The starting design is a nanobody (VHH) modelled against a Bro-N domain-containing protein from Bacteroidales.

Target sequence: MENRGYITITGLENKDEQPIVSVKIENGNVWMTKHELARLFGVFVQTIDANVRSIFKSRLLYDGDVTTTEKQDKSIVTYYNLEAIIFLSFRINTYCTKLFREWVLNSLCEHKRLQEKKPEVLVVFNPGSNRTTISYN

Starting nanobody: ELQLVESGGGLVQAGGSLTVSCAASGFDIDYFFMHWSRQAPGKERELVATIDLSGETKYADTVKGRFTISRDNAKNTLYLQMNSLKPEDTAMYYCARRTNGPYPSYYWGQGTQVTVSG

Backbone model:
Amino acid sequence: MENRGYITITGLENKDEQPIVSVKIENGNVWMTKHELARLFGVFVQTIDANVRSIFKSRLLYDGDVTTTEKQDKSIVTYYNLEAIIFLSFRINTYCTKLFREWVLNSLCEHKRLQEKKPEVLVVFNPGSNRTTISYN
Amino acid sequence: ELQLVESGGGLVQAGGSLTVSCAASGFDIDYFFMHWSRQAPGKERELVATIDLSGETKYADTVKGRFTISRDNAKNTLYLQMNSLKPEDTAMYYCARRTNGPYPSYYWGQGTQVTVSG
């Protein structure tokens, strides 16, 4: 599967390093395998499996909405999208999931800050018009 | 500076118990997969036990039910509790740190000798 984005965490090897979460979104999403998620979050793949099963069983997400599959050689590879990845990061408790959750929260706060600072649309009144498009807010 | 220092090895009789420990410095042990491996004379190094960042564990079949890996994050120390020891458990025991990426990098301690007499 090409153009599926990535999530990586670097800068953990020494206490002097600053951790860096790098996310590349492609076509509005990121798609990762269970093995990639296990490496990202620092857990055995069985932990990813158990949490994915729990998320689908509870109907917090539906597999048809957040997964896709691809046949590779003799096996079927399942990819999980960004929404599923974010859900997993809140169910699994490691330093790596904490860093990713912080990235998610900071990204949301930065997006909202930028939207609050967008220029307002000017409303122009014509003489003799009483259109208060005012309100359209 | 990164360091892994194993200790607690020694001579123990078959059927006995021993705990070896690994003091880590320069990094936090719960940020990485941590391993115990062993190497007997004339044999290749064998993975014995692994603990992941969340505290979940896995063991080689040869030690399941007898050995327990654990860690104390406050002391930044990894442990291997070895029970029901057998002569074939005689080896140099190594602590290791593994990175989480697709190309794992290993950092090894110097080892501690465990000798099990029959």

The nanobody sits mainly on target loops. Its Phe33 and CDR2 surround target Gly42, Val43 and Phe44, while other CDR1 residues reach target Leu12, Glu13, Lys15 and Tyr95. In CDR3, Arg97 hydrogen-bonds to the backbone of target Glu13.

All structures and effects on binding here come from computation, not measurement. Each variant alters the best nanobody so far, called the reference, and is compared with it.

## Variant 1: F33H/T99I

Phe33 lies against target Gly42, Val43 and Phe44, while Thr99 in CDR3 grazes target Glu13. Computed binding goes down sharply, and no reliable pose emerges. Histidine may be too polar for that patch, though Ile99 could share the blame.

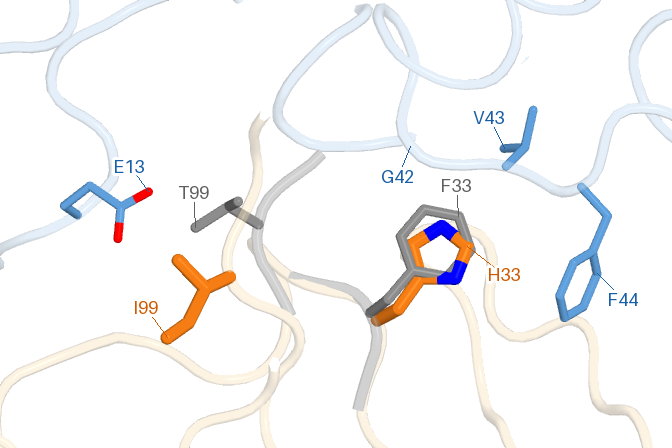
F33H/T99I beside target Glu13 and Gly42 to Phe44, with old side chains gray, new ones orange and target residues blue. Dashes in these pictures mark polar contacts in a single prediction; a bond that most other predictions lack is treated as absent in the text.

## Variant 2: N100D/Y103S

In CDR3, Asn100 brushes target Arg39 and Cys96, and Tyr103 has no stable partner. The pair is expected to help and becomes the reference. Asp100 rests on target Glu13 and makes a backbone hydrogen bond to it. Yet both are negative, and binder Arg98 nears the positive target Arg39, so the contacts explain the gain poorly.

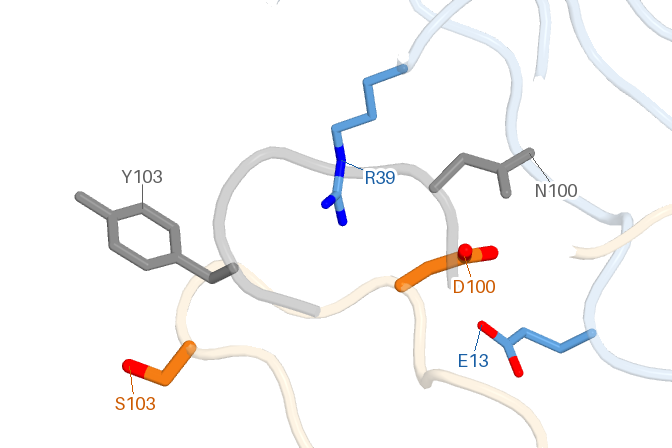
N100D/Y103S near target Glu13 and Arg39, with the old binder overlaid on the new pose.

## Variant 3: D28S/D100N

Asp28 in CDR1 forms a salt bridge with target Lys15, and Asp100 contacts target Glu13. Computed binding holds about steady, so the reference stays. The salt bridge and the Asp100 contacts disappear, but so do both like-charge pairings, perhaps offsetting the loss.

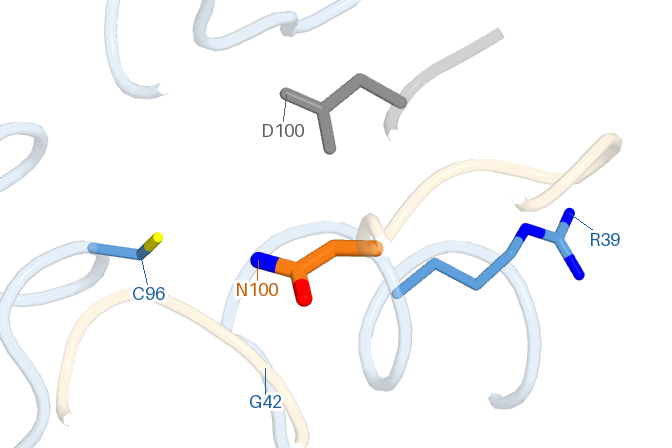
D100N near target Arg39, Gly42 and Cys96, with the old binder overlaid on the new pose.

## Variant 4: Y31A/D52S

Tyr31 in CDR1 leans on target Tyr95. Asp52 in CDR2 touches target Val43 and Phe44, hydrogen-bonding to the latter's backbone. These substitutions are expected to hurt. Ala31 still reaches Tyr95 and binder Glu56 gains target Thr47, but Ser52 loses Val43 and the hydrogen bond, a plausible cause.

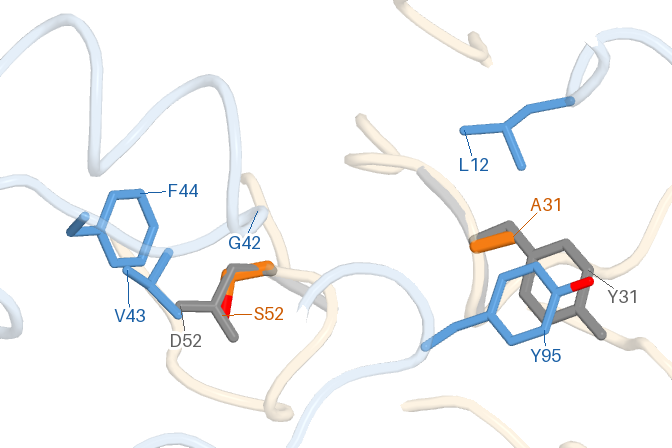
Y31A/D52S beside target Val43, Phe44 and Tyr95.

## Variant 5: G26N/Y31V/D52R/R97E

Gly26 bonds backbone to backbone with target Lys15, Tyr31 and Asp52 sit as before, and Arg97 now also forms a salt bridge with target Glu13. Computed binding goes far down, leaving no dependable pose. The charge reversals are suspects: Glu97 could repel Glu13, and the Arg52 side chain cannot accept a backbone hydrogen bond.

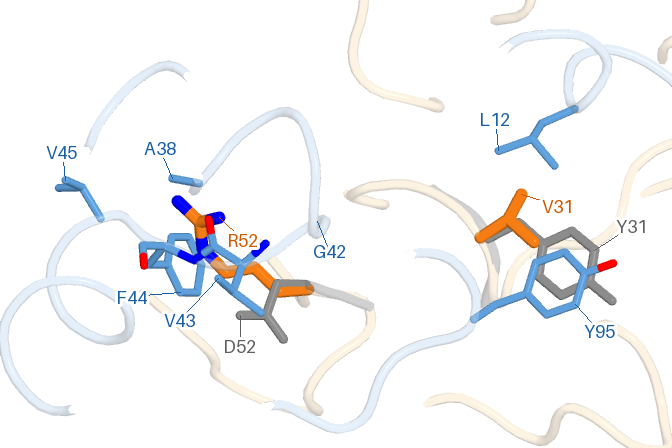
Y31V/D52R overlaid on the earlier pose, near target Val43, Phe44 and Tyr95.

## Variant 6: Y31F/D100S

Tyr31 meets target Tyr95, and Asp100 meets target Glu13. The changes are expected to hurt badly, and the nanobody's placement becomes uncertain. Losing either the tyrosine hydroxyl or the carboxylate could matter, but the contacts do not explain so large a drop.

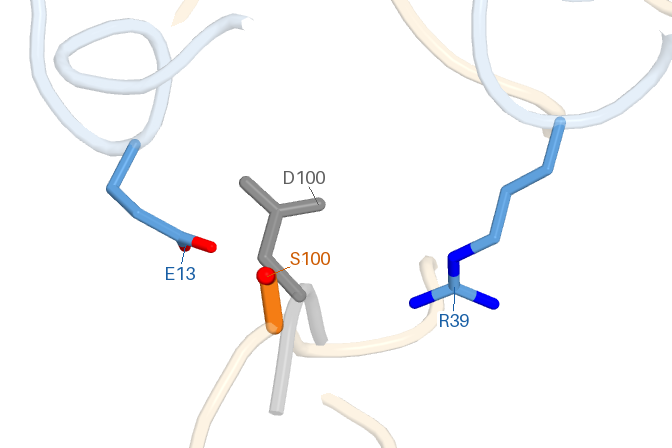
D100S overlaid on the earlier pose, near target Glu13 and Arg39.

## Variant 7: S54R/D100S

Ser54 in CDR2 skims target Gly42, Val43, Asn93 and Thr94, while Asp100 adjoins target Glu13. Computed binding goes down steeply, without a trustworthy pose. Arginine may fit poorly between these loops, although Ser100 also featured in the previous loss.

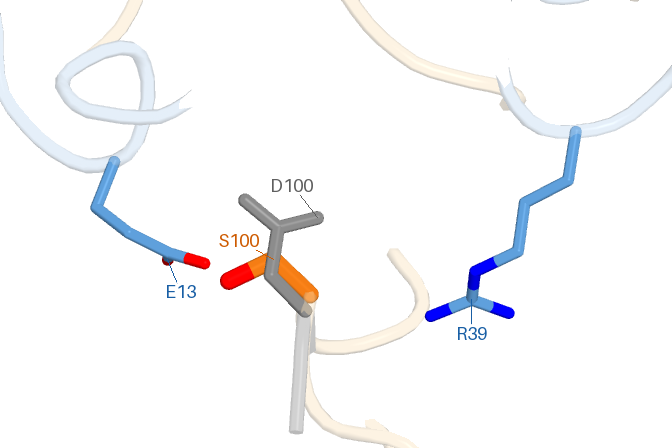
D100S superposed on the earlier pose, beside target Glu13 and Arg39.

## Variant 8: S54I/D100N

Ser54, between the same target loops, and Asp100, on target Glu13, are replaced again. This is expected to hurt greatly, and the pose is unresolved. Since variant 3 tolerates Asn100, suspicion falls on isoleucine, whose branch near the backbone may crowd the site.

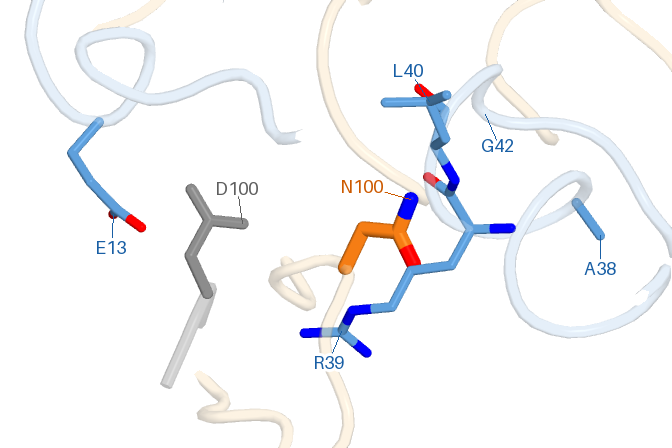
D100N overlaid on the earlier pose, near target Glu13, Arg39 and Gly42.

## Variant 9: F33N/L53S/R97H/Y107S

Phe33 covers target Gly42 to Phe44, and Leu53 lies against target Gly42, Thr94 and Cys96. Arg97 pairs with target Glu13, which Tyr107 grazes. Computed binding goes down heavily. Ser53 keeps the backbone bond to Gly42 and adds another hydrogen bond, but loses Thr94 and Cys96. Asn33 makes only faint contact, and His97 bonds to Glu13 without a salt bridge. Polar contacts apparently cannot replace the lost packing and charge pairing.

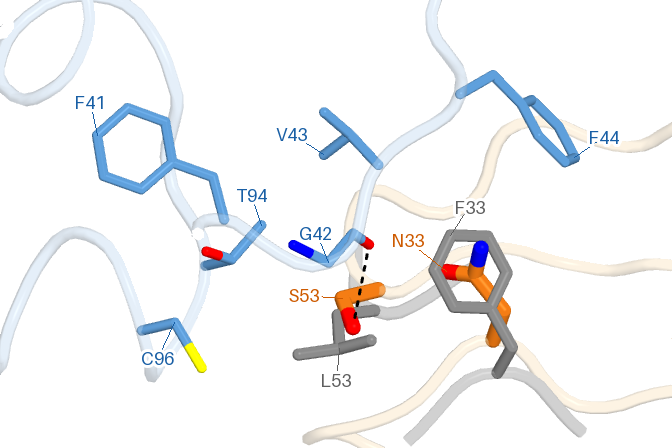
F33N/L53S among target Gly42 to Phe44, Thr94 and Cys96.

## Variant 10: T50M/D52S/E56L/T99R

Thr50, Asp52 and Glu56 cradle target Phe44, while Thr99 lightly touches target Glu13 and Arg39. The set is expected to hurt severely and yields no convincing pose. Reshaping the cradle may be responsible, or Arg99 may repel Arg39.

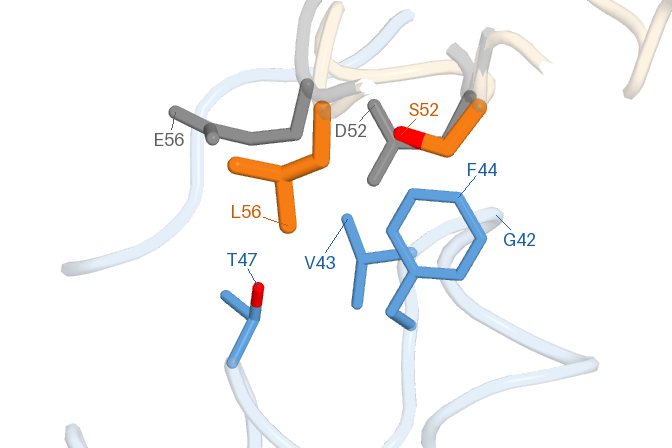
D52S/E56L overlaid on the earlier pose, near target Val43, Phe44 and Thr47.

## Variant 11: S54L/R98Q/T99S/P102L

Ser54 and Thr99 only skim the target, Arg98 sits near target Arg39, and Pro102 has no lasting contact. Computed binding goes up, and all four substitutions enter the reference. Leu54 nestles against target Val43 and Thr94, neutral Gln98 removes a like-charge pairing, and Ser99 and Leu102 make little or no contact. Better packing and less repulsion may both contribute. Leucine branches farther out than isoleucine, possibly explaining the contrast with variant 8.

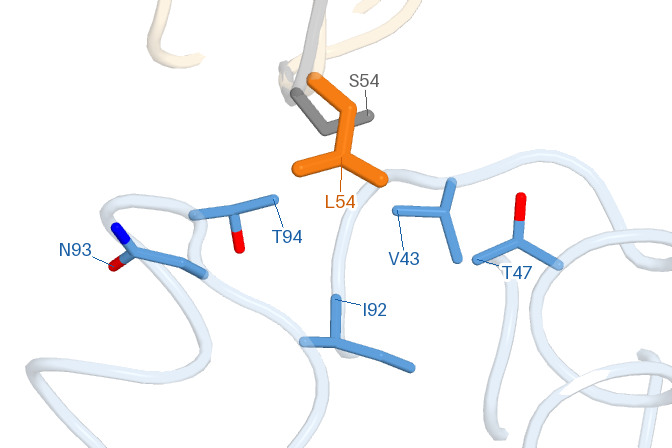
S54L beside target Val43, Asn93 and Thr94.

## Variant 12: L54N/K58L

Leu54 spans target Val43 and Thr94, while Lys58 in CDR2 lies along target Phe44 and hydrogen-bonds to target Gln46. The pair is expected to hurt considerably. Asn54 merely grazes its site, and Leu58 keeps Phe44 but cannot bond to Gln46. Either loss could account for the drop.

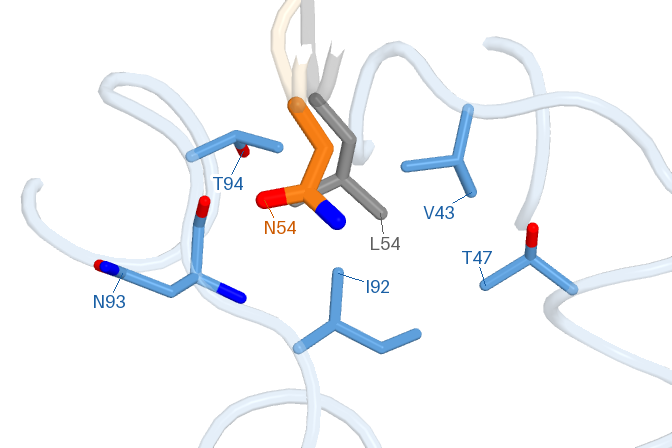
L54N beside target Val43, Asn93 and Thr94.

## Variant 13: G26I/F32L/L53R/D100S

Gly26 bonds to target Lys15, Phe32 covers target Leu12 and Glu13, and Leu53 meets target Gly42 and Thr94. Asp100 now only brushes the target. Computed binding goes far down, with no credible pose. Disturbing CDR1 and CDR2 together probably costs too much, though no single cause is isolated.

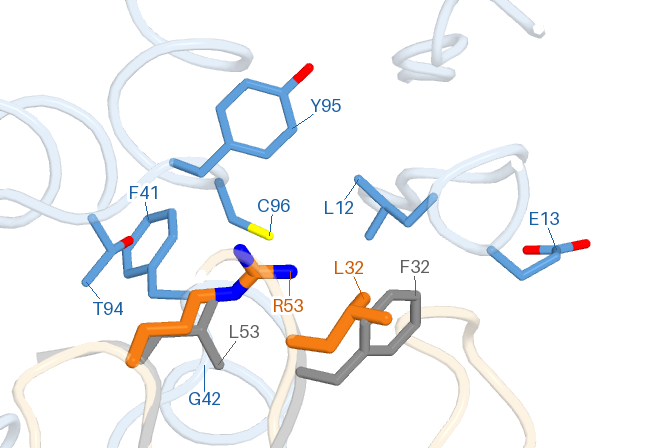
F32L/L53R near target Leu12, Glu13, Gly42 and Thr94.

## Variant 14: R97G/D100K

Arg97 holds target Glu13 through packing, a hydrogen bond and a salt bridge, while Asp100 skims target Ile9, Glu13 and Arg39. The changes are expected to hurt. Lys100 reaches target Leu12 and the Arg39 backbone, but Gly97 loses contact, which likely outweighs those gains.

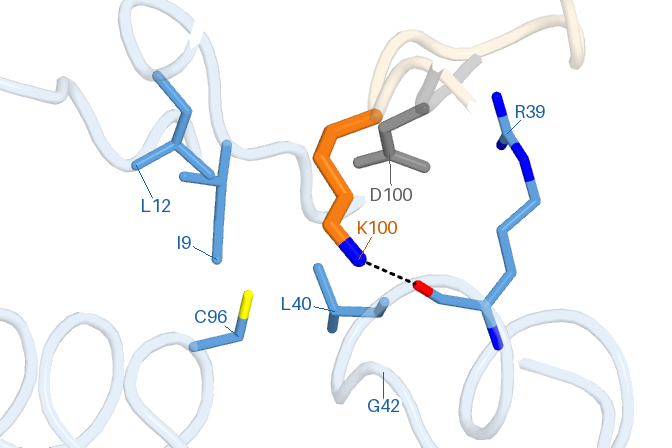
D100K near target Ile9, Leu12 and Arg39.

## Variant 15: F33I/D100N

Phe33 rests on target Gly42, Val43 and Phe44, and Asp100 remains loosely engaged. Computed binding goes up, making this the reference. Ile33 keeps Gly42 and Val43, and Asn100 hydrogen-bonds to the backbone of target Ile9. Binder Gly101 and Leu102 make backbone hydrogen bonds to target Arg39, although binder Asp28 loses its salt bridge. A better-seated CDR3 may explain the gain, with neither substitution earning sole credit.

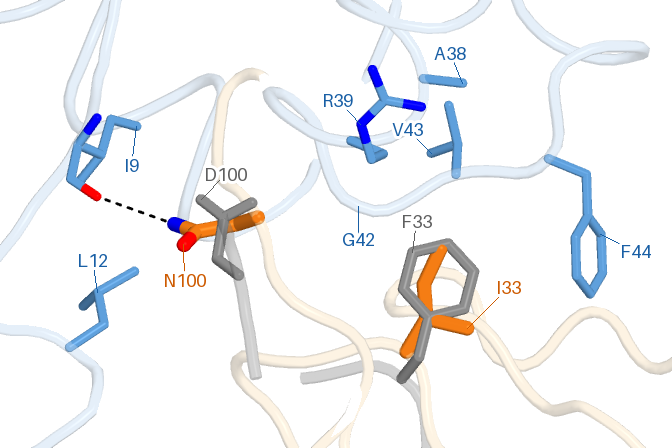
F33I/D100N near target Ile9, Arg39, Gly42 and Val43.

## Variant 16: F32N/E56D/K58A/S103P

Phe32 covers target Leu12 and Glu13, Glu56 and Lys58 flank target Phe44, and Ser103 grazes target Arg39. These substitutions are expected to hurt a great deal. Asn32 trades packing for a hydrogen bond to the Leu12 backbone. Asp56 and Ala58 still touch Phe44, but the bonds to target Gln46 and Ile9 vanish, suggesting a broadly loosened interface.

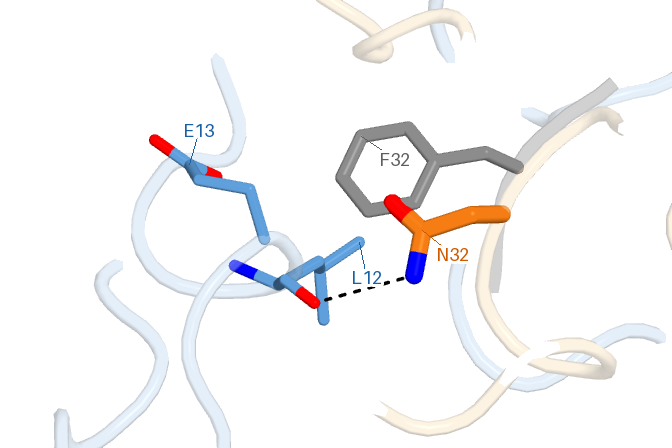
F32N beside target Leu12 and Glu13.

## Variant 17: L102D/P104Y

Leu102 lies on target strand residues Tyr6 and Thr8 and bonds to target Arg39, against which Pro104 rests. Computed binding goes down sharply. Tyr104 retains Arg39, but Asp102 loses the strand packing and hydrogen bond, and some CDR1 contacts slip. A short, charged side chain probably suits this surface poorly.

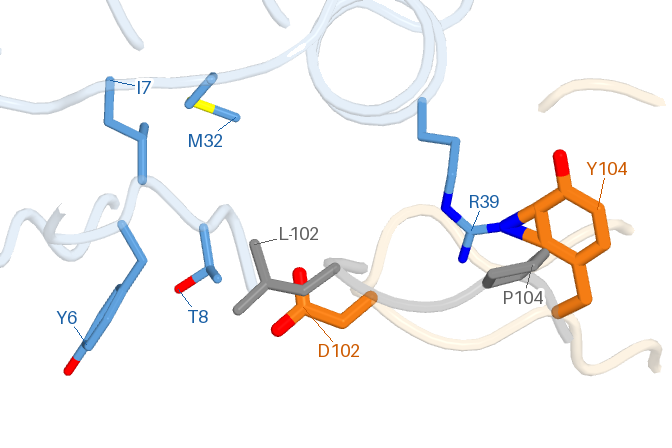
L102D/P104Y near target Tyr6, Thr8 and Arg39.

## What the predictions favor

Variant 15 is the best design, with computed binding far above the start. It carries F33I/S54L/R98Q/T99S/P102L/Y103S, position 100 having returned to asparagine.

Final nanobody: ELQLVESGGGLVQAGGSLTVSCAASGFDIDYFIMHWSRQAPGKERELVATIDLLGETKYADTVKGRFTISRDNAKNTLYLQMNSLKPEDTAMYYCARQSNGLSPSYYWGQGTQVTVSG

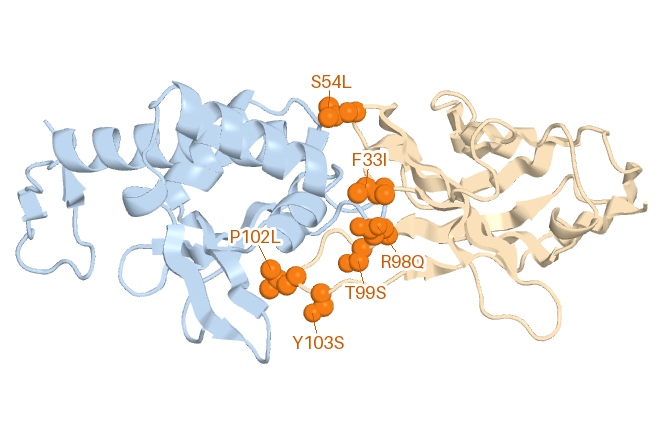
The final complex, with the target pale blue, the binder pale orange and side chains that differ from the start as orange spheres.

The predictions favor hydrophobic binder residues over target Gly42, Val43 and Thr94, here Ile33, Leu53 and Leu54. Around target Phe44 they favor keeping binder Thr50 and Glu56, with Asp52 accepting a backbone hydrogen bond and Lys58 reaching target Gln46. Binder Gly26, aromatic Tyr31 and Phe32, and the long Arg97 hold the target loop from Leu12 to Lys15. In CDR3, Asn100 and Gly101 supply hydrogen bonds, while nonpolar Leu102 and Pro104 cover target Tyr6, Thr8 and Arg39.

The predictions disfavor small polar or charged replacements at binder positions 32, 33, 53, 54 and 102, shortening Lys58 or Arg97, and replacing Asp52. Ile54, Ser100 and a positive charge at 98 also look unhelpful. Because every variant combines substitutions, each of these preferences remains an inference.